# Side-chain replacements in a minibinder against the tail terminator

Target, the tail terminator: MTAPTVARVLDALAQHLHDQDVATFQPDGVYPATVTRPAVYFGQLHDKPDTAVSINHYWTDPDTFTTVGSPLMRIQLRWRGDLDPRTVHTLADHAFERLHTQTPGPWPGGLRPQWVQRILVAPIEPDSNGRWMRCDSYEIRLNPGAETP

Starting minibinder: MKLKLYIMRLYDKDGNLIDERPVVFITSEKYPFTWEALQKVAEKFIAKGVSEVEFDGGVEVEDVDESDTDIYETKPEDDV

A model of the two together, with the target as the first chain:
């Protein structure tokens, strides 16, 4: 029994956003030029498709990522919309409705969030092509790694 | 040197607004505004028990009343 890796948690979050119809996630990171839901990336956004989100891990509580701990980490969801600033707000708010709860439900890969909480709302800003971006930060606590499927 | 003014809102775990104040970030060409700068400020409040921090605005200003406004820098504290 081992604590989940950060990469496993990020993959599970990406798939969860897909399963909740918030985003579209393809594990190979290849998307058509137009998508119905924002394309999911890790780290750096690509130029296309226009609507997208990147998942960026930025902090892990080292005392909790152990075989017996309740892992705690913080991530950013960096949304990109289109030329209408309301689009990026809608994308970010849709994720908030699915994530900001004490019991968001089981995630893919056998991970069981204890809670997920938004902790920062950053102001929007346009990218170099005028597409509006918004960064929301979330704190994720998982149930201890002793659980099995 | 540029000054960017935001409204910072602090919320408790029940979603209640517990504080709202103007904040200014001092930026420069070497250290322009980034989300990392907002995140570092927010984490100080999260560590003190605040549940959520929201920043709104982003208006460039020429001057601020330091007695009424929290001032932060995008320059990292360990860089001279």
């Amino acid at each position: 029994m081992t604590a989940p890796t950060v990469a496993r948690v990020l993959d599970a979050l990406a798939q969860h956003l897909h399963d909740q119809d918030v985003a579209t996630f393809q594990p190979d990171g290849v998307y058509p030029a137009t998508v119905t839901r924002p394309a999911v990336y890790f780290g750096q956004l690509h130029d296309k498709p226009d609507t997208a989100v990147s998942i960026n891990h930025y902090w892990t509580d080292p005392d909790t990522f152990t075989t017996v701990g309740s892992p705690l980490m913080r991530i950013q969801l960096r949304w990109r919309g289109d030329l209408d600033p309301r689009t990026v707000h809608t994308l970010a708010d849709h994720a908030f409705e699915r994530l900001h709860t004490q019991t968001p439900g089981p995630w893919p890969g056998g991970l069981r969030p204890q809670w997920v909480q938004r902790i920062l709302v950053a102001p929007i800003e346009p990218d170099s092509n005028g597409r509006w971006m918004r960064c929301d930060s979330y704190e994720i606590r998982l149930n201890p790694g002793a659980e099995t499927p | 040197m540029k000054l960017k003014l935001y409204i910072m809102r602090l919320y408790d775990k029940d979603g209640n607004l517990i504080d709202e104040r103007p904040v200014v970030f001092i930026t420069s060409e070497k250290y322009p505004f980034t989300w990392e700068a907002l995140q570092k400020v927010a984490e100080k409040f999260i560590a003190k028990g605040v549940s959520e921090v929201e920043f709104d605005g982003g208006v460039e200003v020429e001057d601020v009343d330091e007695s009424d406004t929290d001032i932060y820098e995008t320059k990292p504290e360990d860089d001279v």

All structures and binding outcomes here are predicted from models of the complex, not measured.

## Q39E and E52D

The binder's helical Gln39 rests against target Tyr58 and Leu120 and hydrogen-bonds to Gln76 and Ser137. Its third-strand Glu52 touches target Ile119 and forms a salt bridge with Arg118. Together, Q39E and E52D seem to hurt predicted binding severely. The mutant has no reliable placement, so the starting design remains the incumbent. A partly buried charge or a shortened acid could be responsible.

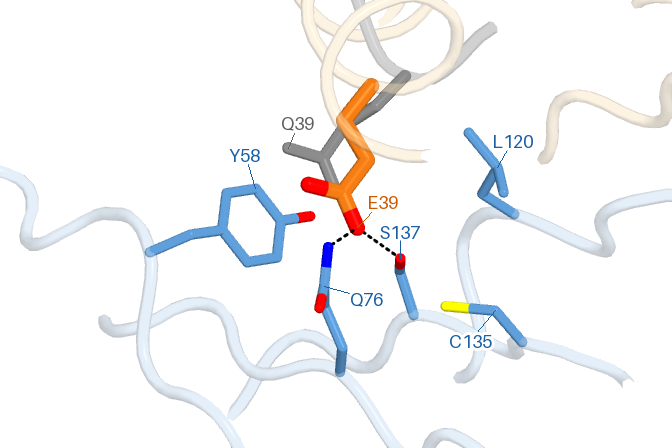
Q39E near target Tyr58, Gln76, Leu120 and Ser137, with the old side chain gray, the new one orange and target residues blue. Each close-up shows one of several predicted models, with close polar atoms joined by dashes; a bond that most other predictions lack is treated as absent in the text.

## E43R and F55W

The binder's helical Glu43 grazes target Tyr58 and Arg74, while its third-strand Phe55 contacts Leu120 and Pro123 and pairs backbones with Val121. With E43R and F55W, predicted affinity sinks far below the incumbent's. Placement is uncertain; repulsion from Arg74 and an oversized ring are both possible causes.

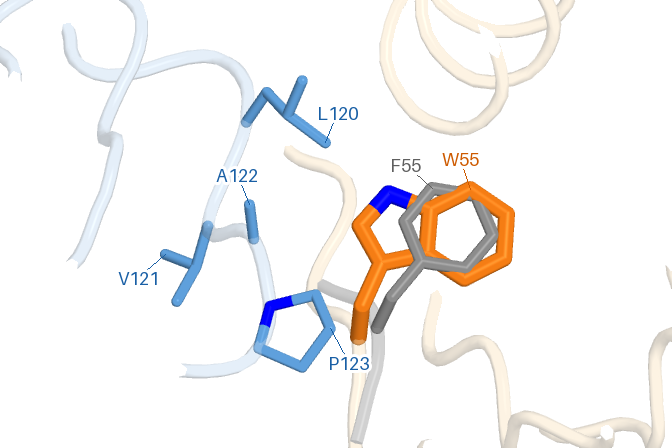
F55W laid onto the earlier pose, near target Leu120 to Pro123.

## E52D and E54K

Binder Glu52 bridges to target Arg118, and Glu54, on the same strand, leans on Val121. If the binder undergoes E52D and E54K, its complex is expected to form far less readily. No dependable arrangement emerges, and the shortening cannot be separated from the charge reversal.

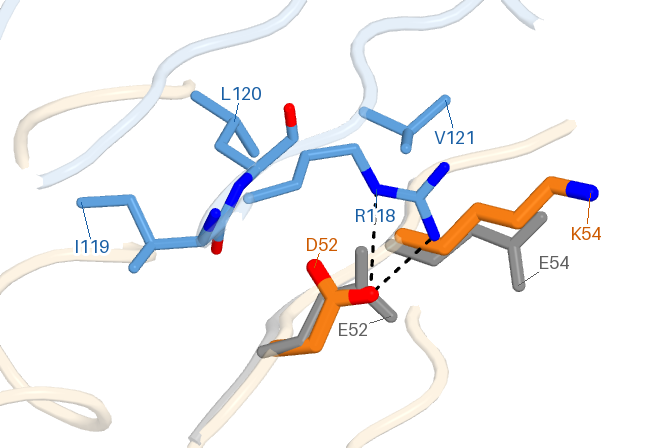
E52D and E54K beside target Arg118 to Val121.

## E52Y

E52Y alone puts a neutral ring where the binder's acid meets target Arg118 and Ile119. The mutant is predicted to grip much worse. Its position is unresolved, but tyrosine cannot form the salt bridge, which suggests that this pairing matters.

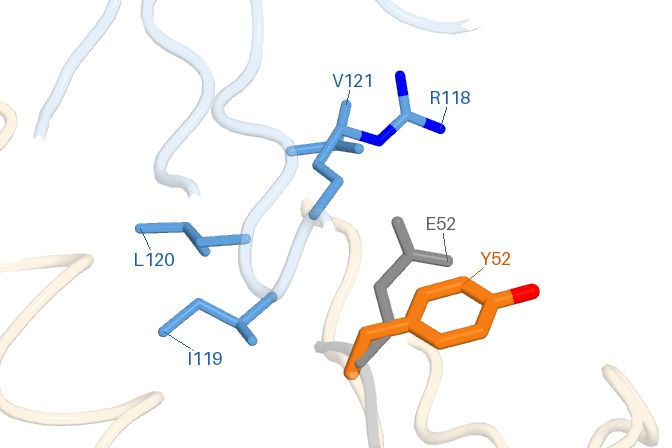
E52Y beside target Arg118 to Val121.

## E52K and F55Q

E52K reverses the binder's charge opposite target Arg118, and F55Q places an amide where a ring covers Leu120 and Pro123. The pair appears to weaken predicted binding. Docking is again uncertain, with charge repulsion and lost hydrophobic contact both plausible.

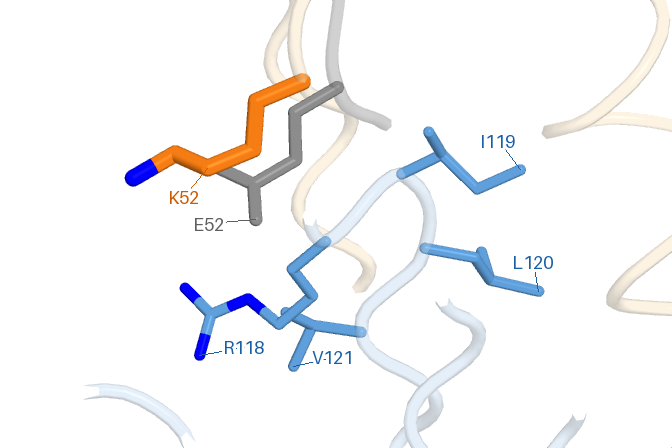
E52K laid onto the earlier pose, near target Arg118 to Val121.

## W35H and I46Y

On the binder's helix, Trp35 lies against target Arg78, Ala122, Met133 and Cys135, while Ile46 only brushes Arg74 and Ile119. With W35H and I46Y, computed affinity rises, and this mutant becomes the incumbent.

His35 retains only Cys135, whereas Tyr46 settles against Arg74 and Ile119 and hydrogen-bonds to the Ile119 backbone. Binder Leu38 loses target Pro123, and Gln39 loses its bond to Gln76. Tyrosine's reach and hydroxyl could explain the gain, although neither replacement is tested alone.

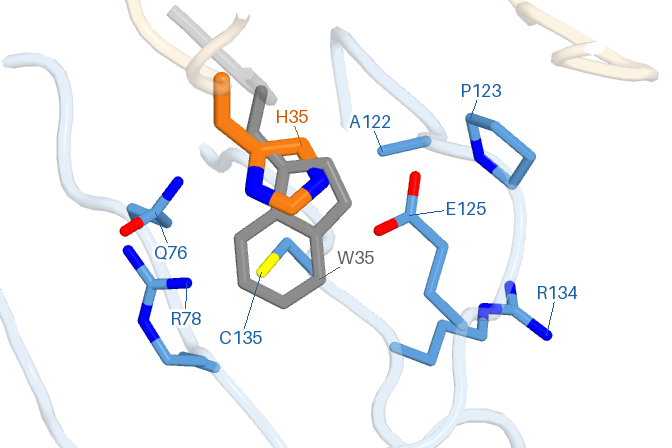
W35H near target Arg78, Ala122 and Cys135.

## G57E

Gly57, in a binder loop, skims target Pro123. After G57E, the complex is predicted to form about as readily, and the incumbent stays. The glutamate merely grazes Pro123 and Ile124, probably too lightly to matter.

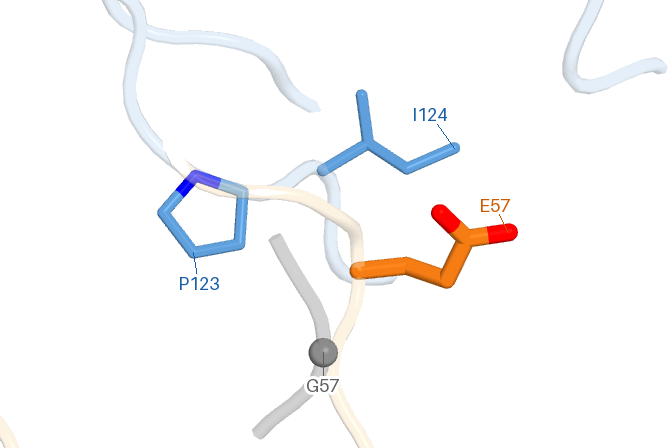
G57E near target Pro123 and Ile124.

## H35Y

Binder His35 touches target Cys135. With H35Y, the modelled grip is about the same, so histidine is kept. Tyr35 contacts Gln76, Leu120, Ala122 and Cys135 and hydrogen-bonds to the side chain and backbone of Ser137. These richer contacts do not explain the level result.

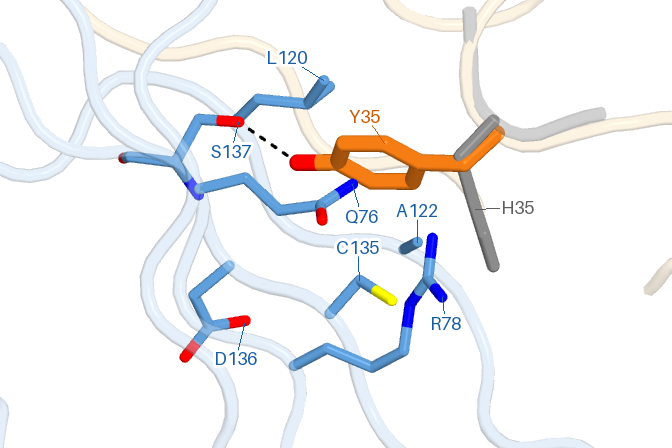
H35Y near target Gln76, Leu120, Ala122, Cys135 and Ser137.

## G58P

The binder's loop residue Gly58 has no lasting contact with the target. G58P seems to help predicted binding, and the mutant becomes the incumbent. Proline makes no steady contact either, but binder His35 gains target Ala122. Because proline restricts the backbone, it may stiffen the loop in a shape suited to binding.

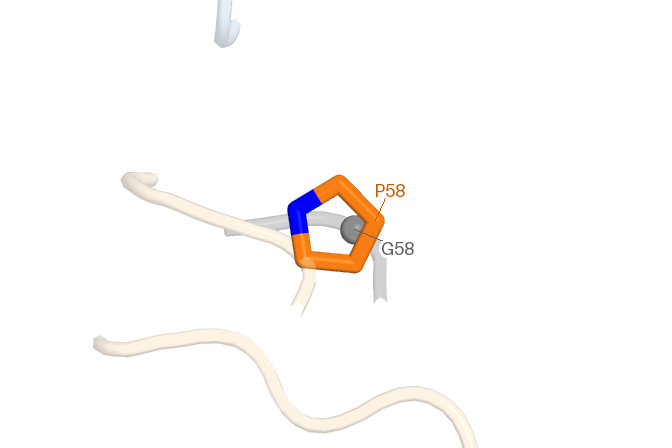
G58P, with no target residue close enough to be drawn.

## Q39Y and Y46L

Binder Gln39 contacts target Tyr58 and Leu120, and Tyr46 engages Arg74 and Ile119. With Q39Y and Y46L, predicted affinity falls below the incumbent's.

Tyr39 keeps Leu120 and bonds to Gln76 but leaves Tyr58, while Leu46 retains only Ile119. Elsewhere, binder Leu38 regains target Pro123, Ser51 recovers a backbone hydrogen bond with Gln117, and His35 loses Ala122. Giving up Tyr46's ring and hydroxyl may outweigh the gains, though Q39Y could contribute.

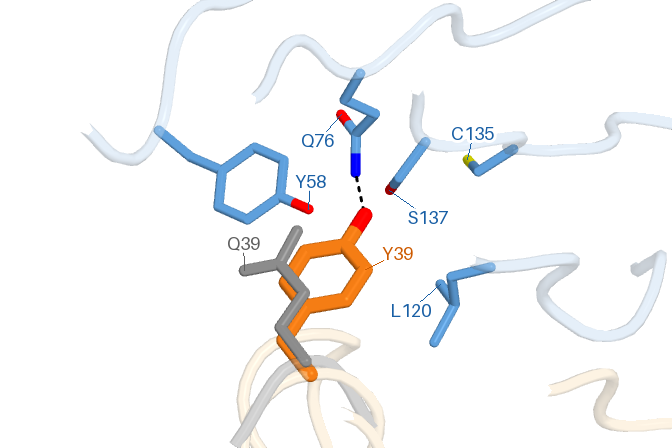
Q39Y near target Tyr58, Gln76 and Leu120.

## E43R and S51E

In the incumbent, Glu43 forms a salt bridge with target Arg74, and third-strand Ser51 hydrogen-bonds to Gln117. Given E43R and S51E, the complex is expected to form far less readily. The mutant cannot be placed reliably; facing arginines may repel, and glutamate may be too long for serine's site.

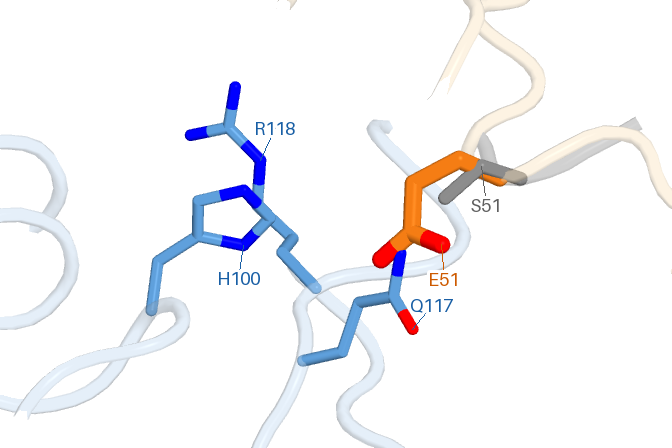
S51E laid onto the earlier pose, near target His100, Gln117 and Arg118.

## Y46R and F55L

Binder Tyr46 meets target Arg74 and Ile119, while Phe55 covers Leu120 and pairs with Val121. With Y46R and F55L, the predicted grip is much worse.

Arg46 keeps Ile119 and bridges to target Glu139, but loses the backbone bond and approaches the like-charged Arg74. Leu55 preserves the pairing and trades Leu120 for Pro123. Binder Leu38 gains Leu120, and His35 loses Ala122. Repulsion and altered packing may both outweigh the new salt bridge.

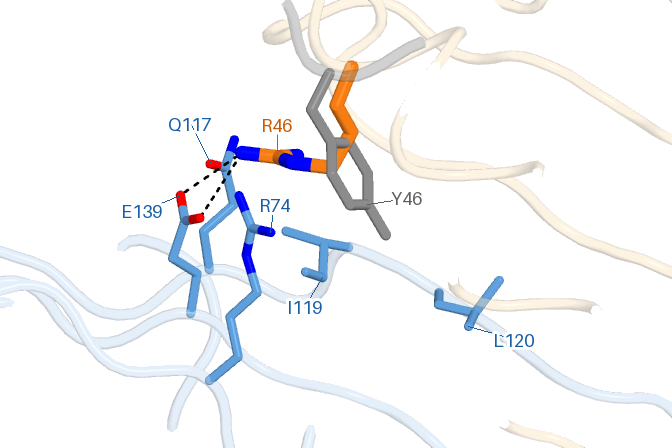
Y46R near target Arg74, Ile119 and Glu139.

## E52S

E52S substitutes a small, neutral side chain for the binder acid facing target Arg118 and Ile119. It appears to hurt predicted binding. Serine still touches Ile119, but the salt bridge disappears. Since the aspartate-bearing mutants also fare poorly, glutamate's length may matter alongside its charge.

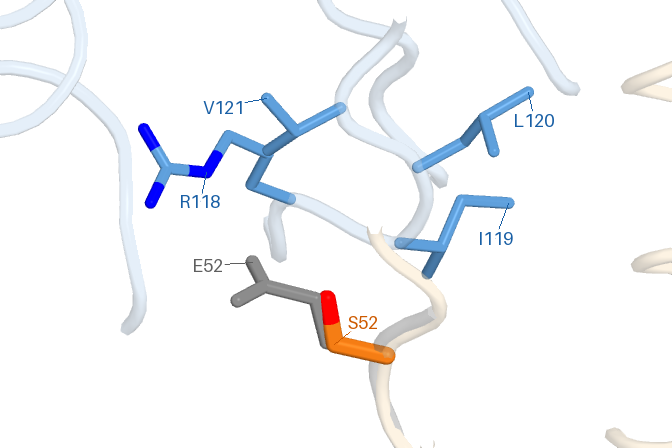
E52S beside target Arg118 to Val121.

## F55Y

F55Y adds a hydroxyl to the binder ring lying on target Leu120. Computed affinity drops far below the incumbent's, and no trustworthy pose emerges. The site may demand phenylalanine's exact size and nonpolar character, consistent with the paired mutants carrying tryptophan, glutamine or leucine.

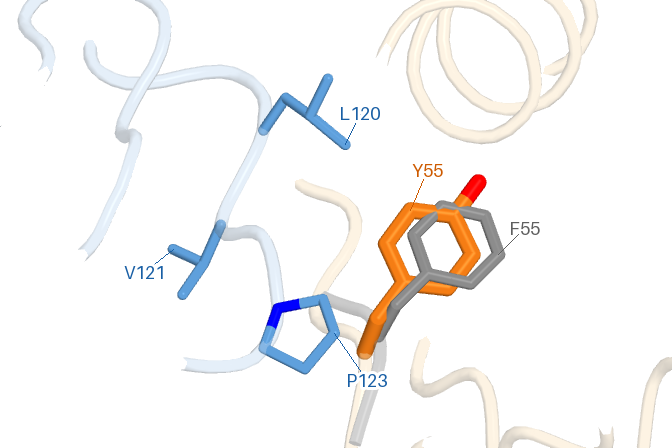
F55Y laid onto the earlier pose, near target Leu120, Val121 and Pro123.

## E54V

Binder Glu54 rests on target Val121. After E54V, the complex is predicted to form about as readily, and glutamate is retained. Valine preserves that contact, and binder Glu52 adds packing against target Arg118. The negative charge at position 54 thus appears dispensable.

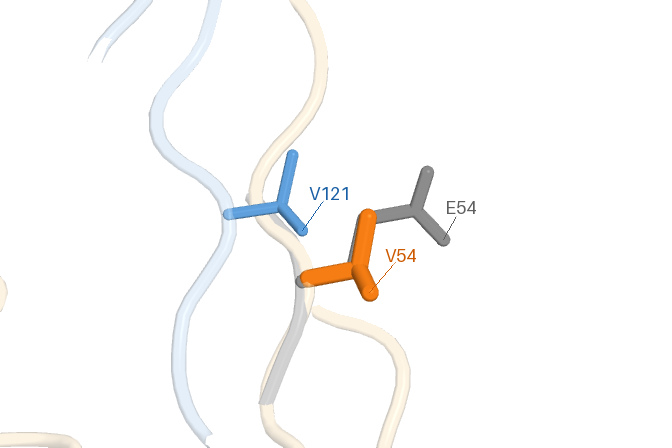
E54V beside target Val121.

## S51M and F55Y

Binder Ser51 bonds to target Gln117, and Phe55 sits on Leu120. With S51M and F55Y, the modelled grip is far weaker. Placement is unreliable, and since F55Y does comparable damage alone, little can be inferred about methionine.

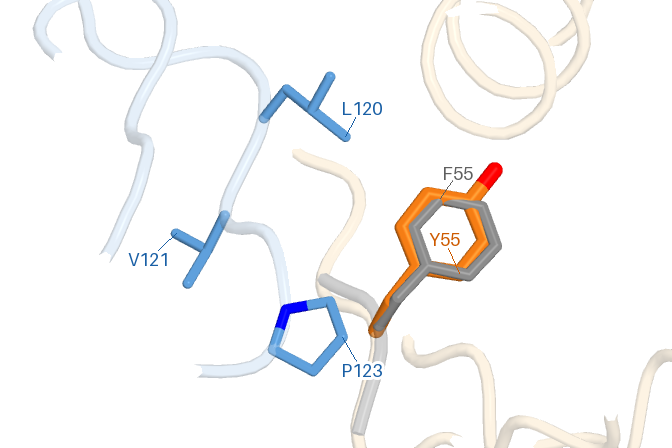
F55Y laid onto the earlier pose, near target Leu120, Val121 and Pro123.

## Y46N and G57F

Binder Tyr46 spans target Arg74 and Ile119, while Gly57 lightly meets Pro123. Y46N with G57F seems to hurt predicted binding greatly. The pose is undetermined; asparagine may lack tyrosine's reach, or phenylalanine may crowd the loop.

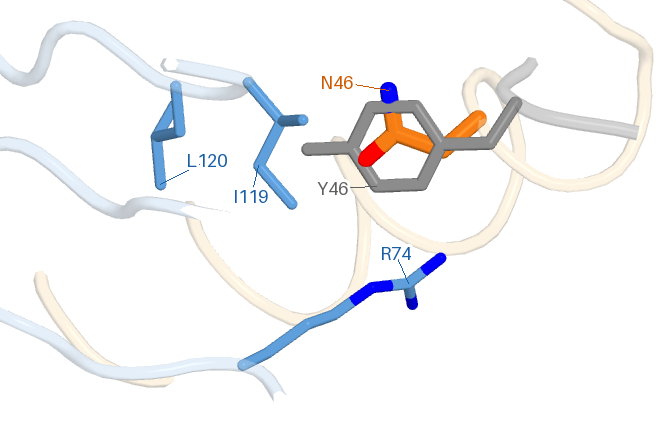
Y46N near target Arg74, Ile119 and Leu120.

## E43K and Y46W

Binder Glu43 pairs with target Arg74, which Tyr46 also contacts along with Ile119. With E43K and Y46W, predicted affinity slips below the incumbent's. Trp46 reproduces tyrosine's contacts, including the backbone bond, whereas Lys43 makes no steady contact and binder His35 loses target Ala122. The broken salt bridge is the likelier cause, though it is not isolated.

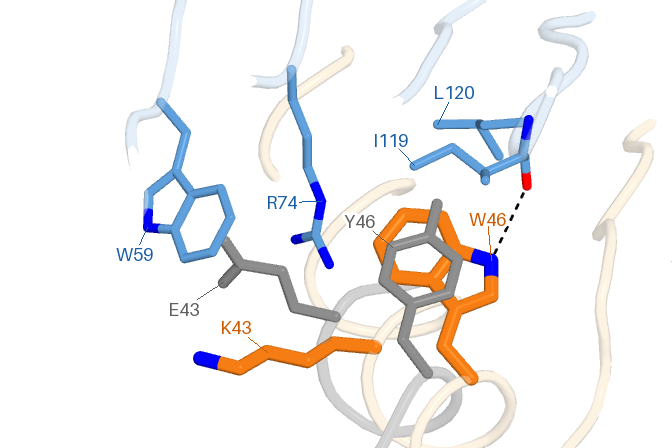
Y46W and E43K near target Trp59, Arg74, Ile119 and Leu120.

## E54N

E54N places a short amide where the binder's strand touches target Val121. The complex is expected to form far less readily. The binder shifts, with Asn54 touching target Pro104 and bonding to the backbones of Thr103 and Pro113. Binder Gln39 and Val53 lose target Leu120, and Ser51 loses Gln117. Asparagine suits strands less well than glutamate or valine, so it may disturb the pairing.

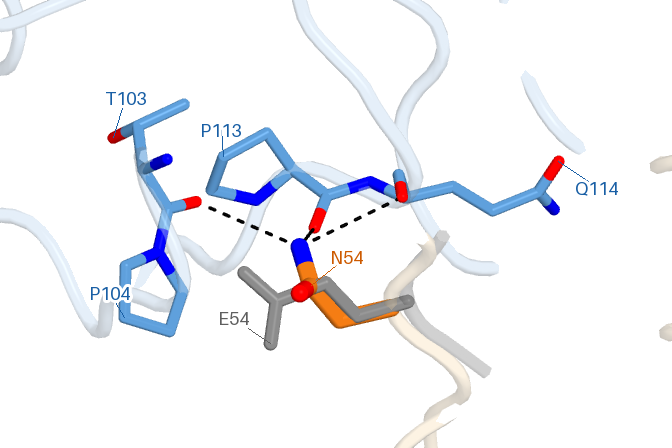
E54N near target Thr103, Pro104, Pro113 and Gln114, with the old binder laid onto the new pose.

## The resulting design

The best design carries W35H, I46Y and G58P. It is predicted to bind far better than the starting binder, with a confidently modelled interface.

Its sequence: MKLKLYIMRLYDKDGNLIDERPVVFITSEKYPFTHEALQKVAEKFYAKGVSEVEFDGPVEVEDVDESDTDIYETKPEDDV

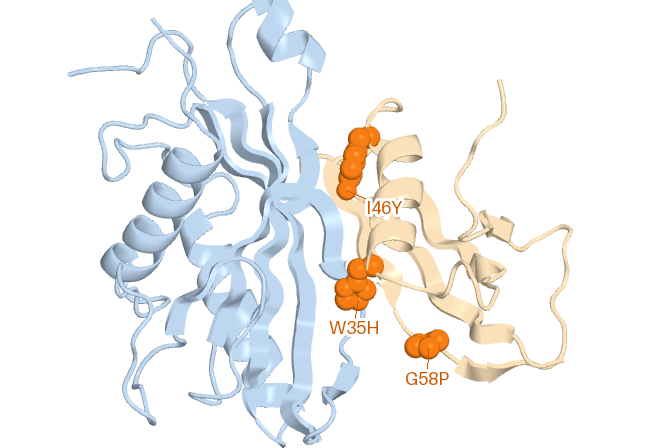
The final complex, with the target pale blue, the binder pale orange and the changed side chains as orange spheres.

## What the target asks of a binder

The predictions favor a binder strand that pairs with the target's, through Val53 to Ile119 and Val121 and through Phe55 to Val121. Along it, they favor Ser51 facing target Gln117, glutamate at 52 for Arg118, and phenylalanine at 55 over Leu120. Position 54 accepts glutamate or valine.

On the binder's helix, they favor an acid at 43 for target Arg74 and an aromatic hydrogen-bond donor at 46, reaching the Ile119 backbone. Position 35 takes histidine or tyrosine near target Ala122 and Cys135. Gln39 covers target Tyr58 and Leu120, while the untested Leu38 and Tyr6 meet Ala122 and Pro123, respectively. Proline is preferred to glycine at binder position 58, despite lacking steady target contact.

The clearest things to avoid, according to the models, are losing Glu52, tyrosine at 55 and asparagine at 54. Positive charges facing target Arg74 or Arg118 also look unfavorable, although that evidence comes only from paired replacements.